Designing an antibody against the BAZ1A bromodomain

We start with an antibody Fv, a VH and a VL domain, modelled against a largely helical face of the bromodomain of human BAZ1A. VH makes most of the contacts.

Target sequence: GGVHELSAFEQLVVELVRHDDSWPFLKLVSKIQVPDYYDIIKKPIALNIIREKVNKCEYKLASEFIDDIELMFSNCFEYNPRNTSEAKAGTRLQAFFHIQAQKL

Starting design: VH: QVQLQESGPGLVKPSQTLSLTCTVSGGSIDSGYSWHWIRQHPGKGLEWIGSIYYSGRTDYNPSLKSLVTISADTSKNQFSLKLSSVTAADTAVYYCARGPYTSDQYYMDVWGQGTTVTVSS VL: DIQMTQSPSSVSASVGDRVTITCKASQSISSYVAWYQQKPGKAPEPLIYSASYLYSGVPSRFSGSGSGTDFTLTISSLQPEDFATYYCQQANSFPLTFGQGTKLEIK

Every structure here is predicted, and every verdict on binding is computed from those structures rather than measured. Residues are numbered sequentially along each chain, not by an antibody scheme.

In CDR-H1, VH Asp30 forms a salt bridge with target Lys43, and VH Tyr33 hydrogen-bonds to target Asp67. In CDR-H2, VH Tyr54 lies against target Leu71 and Ser74, while VH Ser55 bonds to target Glu78. From CDR-H3, VH Tyr101 and Ser103 both meet target Phe77. VL Tyr49 and Tyr53 rest on target His98 and Ile99. Each trial mutates the best design so far, which we call the baseline.

Would you expect VH Gln105→His with VL Ser50→Trp to bind less well than the starting design? No, comparable binding is predicted. Neither original residue holds a steady contact. The histidine grazes target Thr91 and Gln94, and the tryptophan settles on target Ala95, but the added contact brings no clear benefit. The baseline stays.

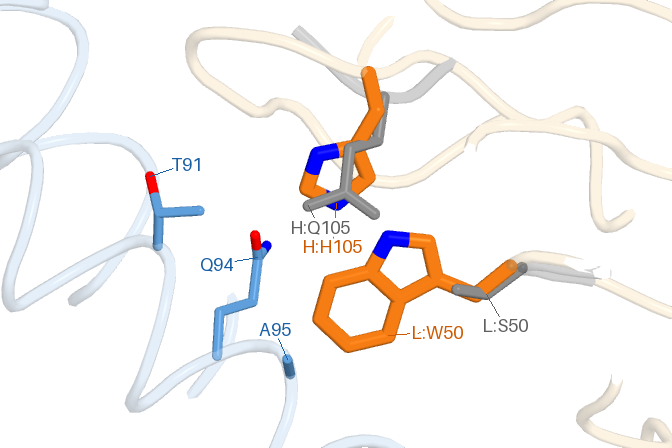
VH Gln105→His and VL Ser50→Trp near target Thr91, Gln94 and Ala95, with old side chains gray, new ones orange and target residues blue. The close-ups each come from a single predicted structure, whose polar contacts are dashed; a bond that most other predictions lack is treated as absent in the text.

Is VH Gln105→His with VL Tyr32→Trp predicted to be the better binder? Yes, slightly. The histidine just brushes target Thr91, and VL position 32 has no lasting contact with either ring, so the contacts do little to explain the gain. Both mutations enter the baseline.

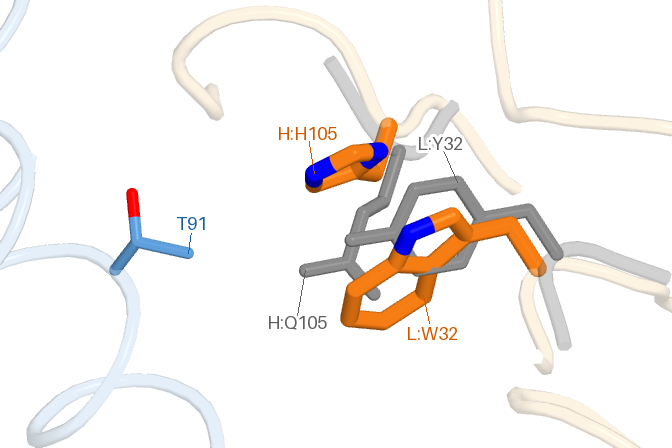
VH Gln105→His and VL Tyr32→Trp, with target Thr91.

Do VH Ser103→Val, VH Asp104→Trp and VL Leu54→Thr leave the predicted affinity intact? Yes, it is about the same. Valine gives up serine's hydrogen bond to target Thr91 but lies against Phe77 and Arg82. The tryptophan spreads over target Arg82, Ala87, Lys88 and Thr91, where aspartate hardly reached Arg82. VL position 54 keeps its backbone bond to target Gln102. Elsewhere, VH Arg57 loses its salt bridge to target Glu78, so lost polar bonds may offset the new packing. None is kept.

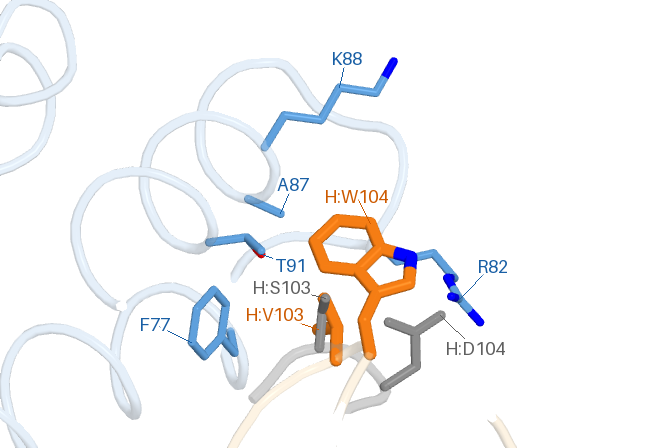
VH Ser103→Val and Asp104→Trp beside target Phe77, Arg82, Ala87, Lys88 and Thr91.

What is your verdict on VH Thr102→Tyr with VL Trp32→Tyr: a help, a hindrance, or neither? Probably a hindrance, by prediction. Threonine only skims target Phe77 and Gln94, whereas the VH tyrosine presses on Gln94 and His98 and hydrogen-bonds to the latter. VL position 32 still has no steady partner. These contacts do not explain a loss, and the baseline stands.

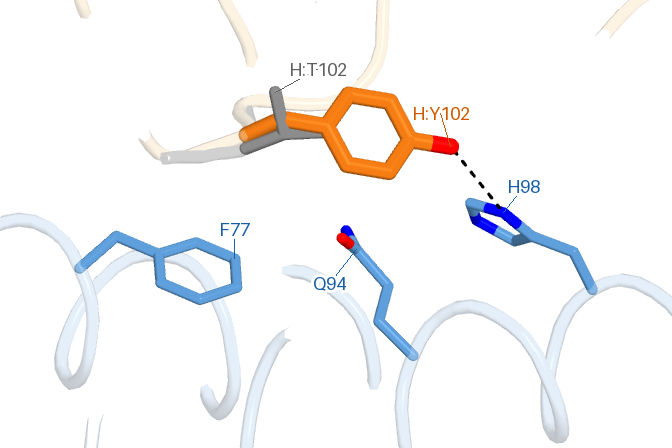
VH Thr102→Tyr with target Phe77, Gln94 and His98.

True or false: VH Ser34→Gly with VL Trp32→Tyr would outperform the baseline? False, the two are predicted to tie. Neither position engages the target steadily, before or after. Since the same VL mutation is tolerated here, suspicion for the previous result leans toward VH Tyr102. We keep the baseline.

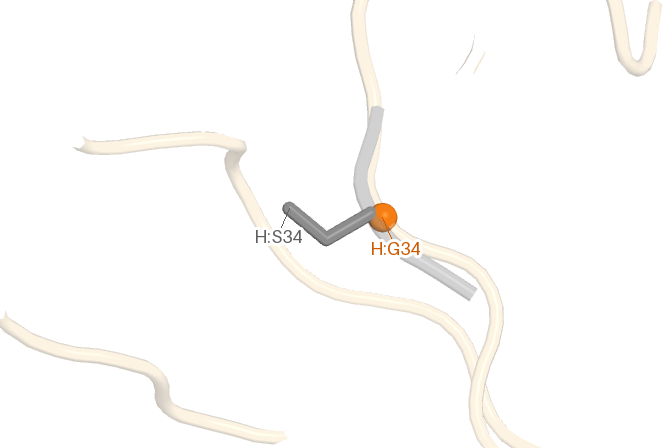
VH Ser34→Gly, with no target residue close enough to draw.

Would you anticipate weaker binding from VH Asp30→Gln, VH Pro100→Tyr and VL Leu54→His? Yes, far weaker binding is predicted. In the baseline, these positions supply the salt bridge to target Lys43, packing against His98 and a backbone bond to Gln102. The variant cannot be placed reliably, so its contacts are unknown. Removing a charge pair or a loop-stiffening proline could be costly, but we cannot separate the effects. All three are dropped.

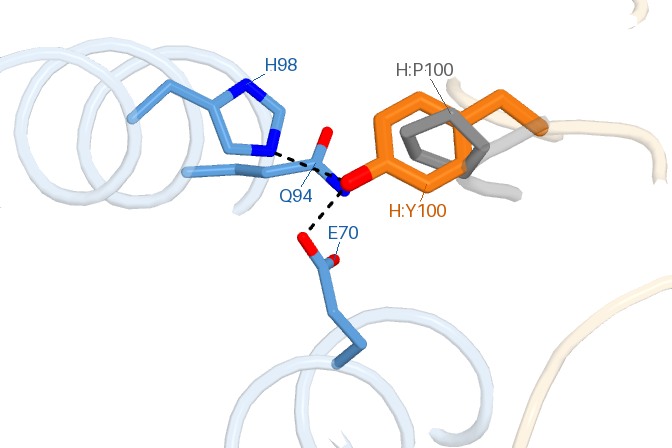
VH Pro100→Tyr with target Glu70, Gln94 and His98.

Is the variant with VH Arg98→Lys, VH Ser103→Ala and VL Trp32→Tyr predicted to bind better? Yes, and it becomes the baseline. Alanine stays against target Phe77 without the bond to Thr91, and neighbouring VH Asp104 now leans on target Arg82. The other two positions have no steady contact either way. The Thr91 bond thus seems dispensable here, though no single mutation can claim the gain.

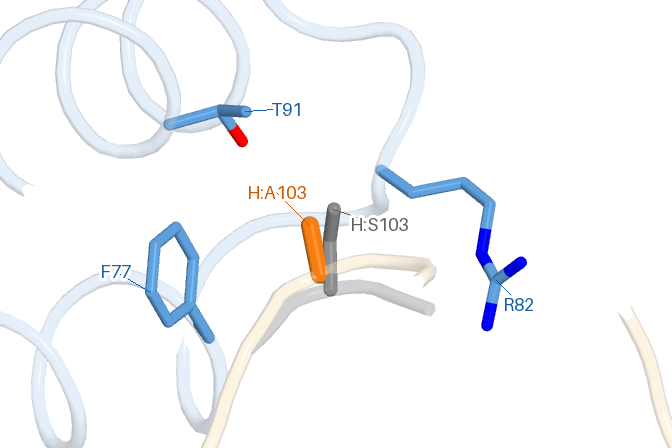
VH Ser103→Ala with target Phe77, Arg82 and Thr91.

Does predicted affinity survive VH Ser55→Tyr, Pro100→Ser, Tyr101→Leu, Ala103→Tyr and Asp104→Glu? No, it drops sharply, and no dependable pose emerges. The original residues together touch target Ser74, Phe77, Glu78, Arg82, Gln94 and His98. VH Ser55 and Tyr101 both hydrogen-bond to target Glu78. Leucine has no hydroxyl, and a tyrosine at VH position 55 would hold its own much farther out, so disruption around that carboxylate is one plausible cause. Nothing carries forward.

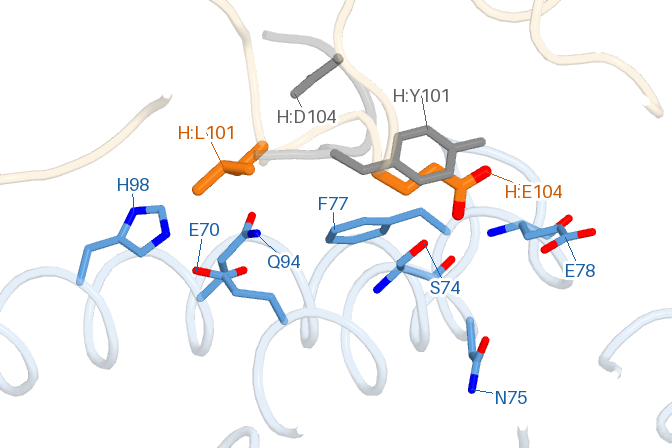
VH Tyr101→Leu and Asp104→Glu, with target residues including Ser74, Phe77, Glu78 and Gln94.

How would you judge VH Lys98→Arg, Ala103→Gly and His105→Arg: help, hindrance, or neither? A large predicted hindrance. Glycine nearly loses touch with target Phe77. VH Arg105 bonds to target Thr91, which histidine only grazed, but brings its positive charge up against target Arg82. VH position 98 remains without a steady contact, while VH Tyr54 loses its bonds to the backbone of target Ser74 and Asn75. Charge repulsion and a looser loop may outweigh the packing gained elsewhere. The baseline holds.

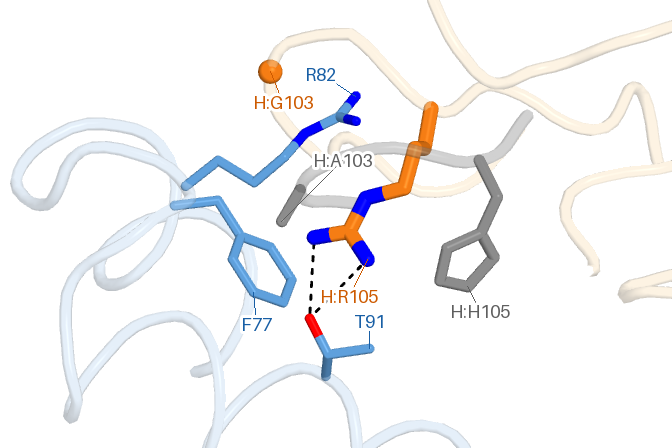
VH His105→Arg and Ala103→Gly with target Phe77, Arg82 and Thr91.

True or false: VH Asp30→Tyr, Gly32→Tyr, Tyr54→Leu, Ser55→Tyr and Tyr101→Thr would beat the baseline? False, predicted binding is far worse, and the model finds no convincing placement. The mutations replace the partner of target Lys43 and much of the hydrogen-bond network around target Ser74, Asn75 and Glu78. New aromatic rings apparently cannot stand in for those polar groups, and the set is discarded.

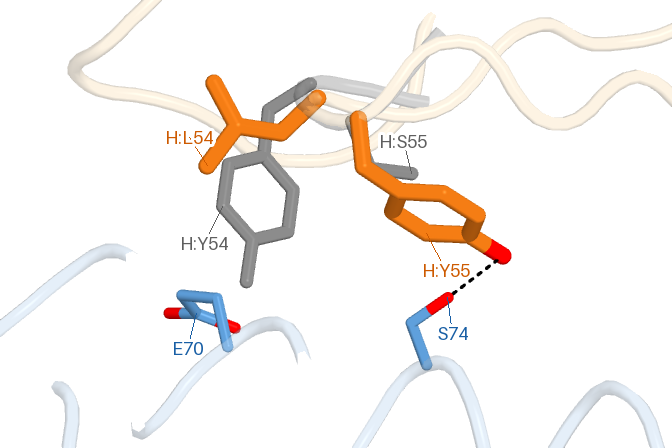
VH Tyr54→Leu and Ser55→Tyr near target Glu70 and Ser74, with the old binder laid onto the new pose.

Should we expect VH Ser31→Tyr, Ser34→Thr, Lys98→Arg, Ala103→Ser and His105→Asn to weaken binding? No, better binding is predicted. Where VH Ser31 scarcely reached target Asp67, tyrosine lies against it and hydrogen-bonds to Asp68. VH Arg98 brushes target Asp67, and VH Ser103 restores the bond to target Thr91. VH Thr34 and Asn105 have no steady contacts. Elsewhere, VH Tyr107 and VL Tyr49 gain bonds to target His98. The longer reach of VH Tyr31 is an appealing explanation, but all five arrive together, and all join the baseline.

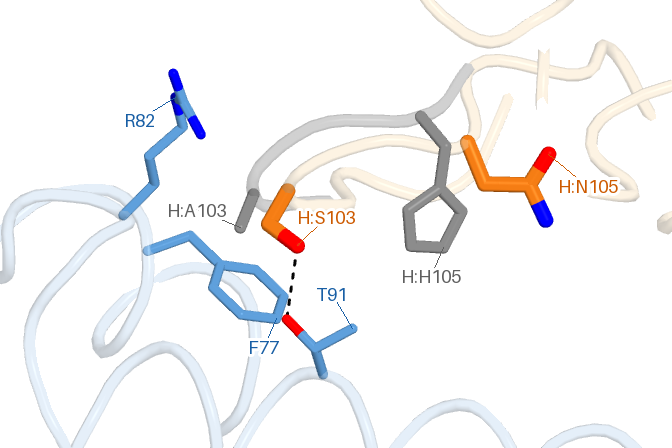
VH Ala103→Ser and His105→Asn with target Phe77, Arg82 and Thr91.

Do VH Asp59→Ser and Asn105→His give the better predicted binder? No, a worse one. Neither position holds the target before or after, although VH Tyr107 loses its bond to target His98. The effect may be indirect, through loop shape, and we keep neither mutation.

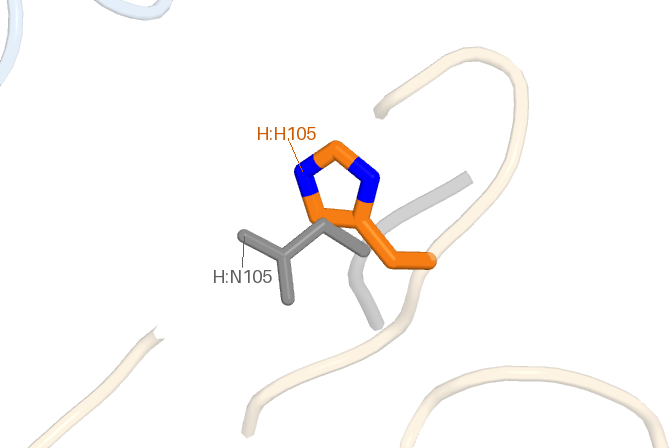
VH Asn105→His, with no target residue close enough to draw.

Do VH Gly27→His, Asp59→Glu and Ser103→Thr, with VL Tyr32→His, leave affinity unchanged? No, predicted affinity increases. VH His27 meets target Asp67 and hydrogen-bonds to it, where glycine offered no side chain. VH Thr103 keeps serine's contacts with target Phe77 and Thr91 and adds packing against Arg82, plausibly thanks to its extra methyl group. The other two positions make no steady contact. Elsewhere, VH Tyr33 gains a bond to target Ser74 as VH Tyr54 loses one. Credit belongs to the set, which becomes the baseline.

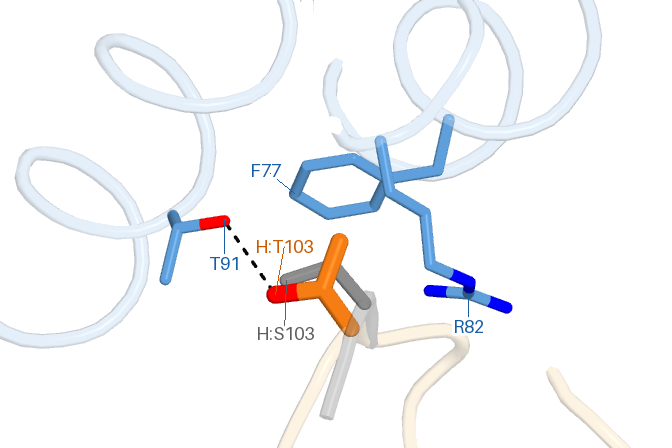
VH Ser103→Thr with target Phe77, Arg82 and Thr91.

And your verdict on VH Tyr31→Asp alone: help, hindrance, or neither? A severe predicted hindrance, with no trustworthy pose. The baseline tyrosine lies across target Lys43, Asp68 and Leu71 and bonds to Asp68. Aspartate removes that ring and would put a negative charge near target Asp67 and Asp68. Because serine here still allowed a docked complex, repulsion probably adds to the lost packing. Tyrosine stays.

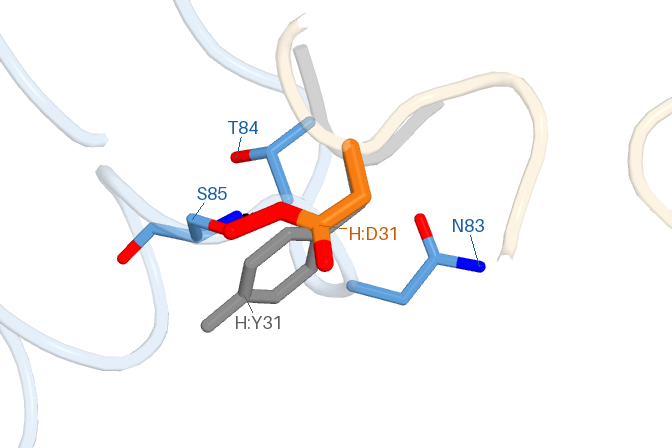
VH Tyr31→Asp with target Asn83, Thr84 and Ser85, the old binder laid onto the new pose.

True or false: VH Tyr54→Met, VH Thr103→Trp and VL Tyr53→Met would outperform the baseline? False, the variant is predicted to underperform. VH Met54 still touches target Ser74 and Glu78 but loses Leu71 and the bonds to Asn75. The tryptophan stays on target Phe77 and Arg82, trading the Thr91 bond for a backbone bond to Arg82. VL Met53 keeps tyrosine's contacts with target Ile99 and Gln102. VH Arg57 also loses its salt bridge to target Glu78, so a weakened CDR-H2 network is a reasonable suspect. These mutations are left behind.

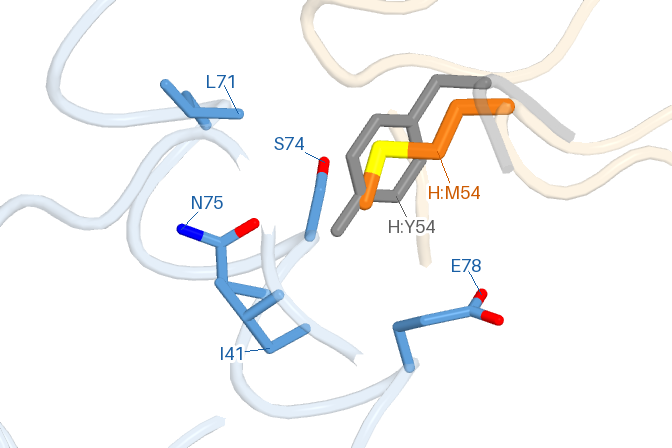
VH Tyr54→Met with target Ile41, Leu71, Ser74, Asn75 and Glu78.

The best design overall therefore carries VH Gly27→His, Ser31→Tyr, Ser34→Thr, Asp59→Glu, Ser103→Thr and Gln105→Asn, plus VL Tyr32→His. It is predicted to bind far better than the start, with a confidently modelled interface.

Final design: VH: QVQLQESGPGLVKPSQTLSLTCTVSGHSIDYGYTWHWIRQHPGKGLEWIGSIYYSGRTEYNPSLKSLVTISADTSKNQFSLKLSSVTAADTAVYYCARGPYTTDNYYMDVWGQGTTVTVSS VL: DIQMTQSPSSVSASVGDRVTITCKASQSISSHVAWYQQKPGKAPEPLIYSASYLYSGVPSRFSGSGSGTDFTLTISSLQPEDFATYYCQQANSFPLTFGQGTKLEIK

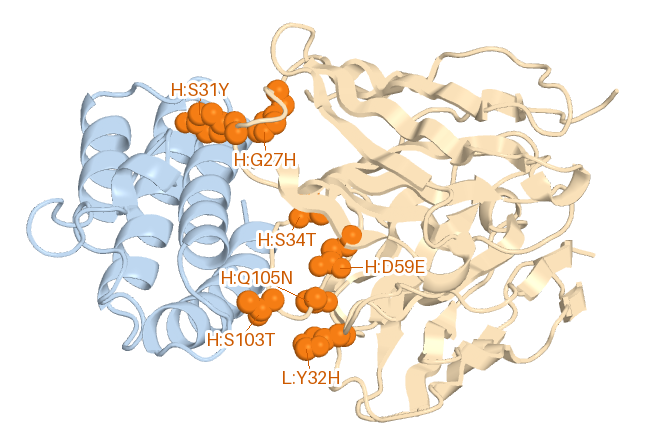
The whole final complex, with the target pale blue, the binder pale orange and side chains that differ from the start as orange spheres.

So what does this target want? The predictions favor hydrogen-bond donors and complementary charges along its acidic face: VH His27, Tyr31, Tyr33 and Arg98 around target Asp67 and Asp68, and VH Tyr54, Ser55, Arg57 and Tyr101 around target Glu78, with VH Asp30 paired to target Lys43. Of these, only VH Tyr31 is tested alone. At target Phe77 they favor a small side chain at VH position 103, where alanine, serine and threonine all appear in improved designs. Around target His98 and Ile99, they favor keeping the rings of VH Pro100 and Tyr107 and VL Tyr49 and Tyr53.

They disfavor an acid at VH position 31 and, judging from combined mutations, a positive charge beside target Arg82, glycine at VH position 103, and replacing the hydrogen-bonding tyrosines. Extra bulk does not reliably improve predicted binding, even when it adds contact.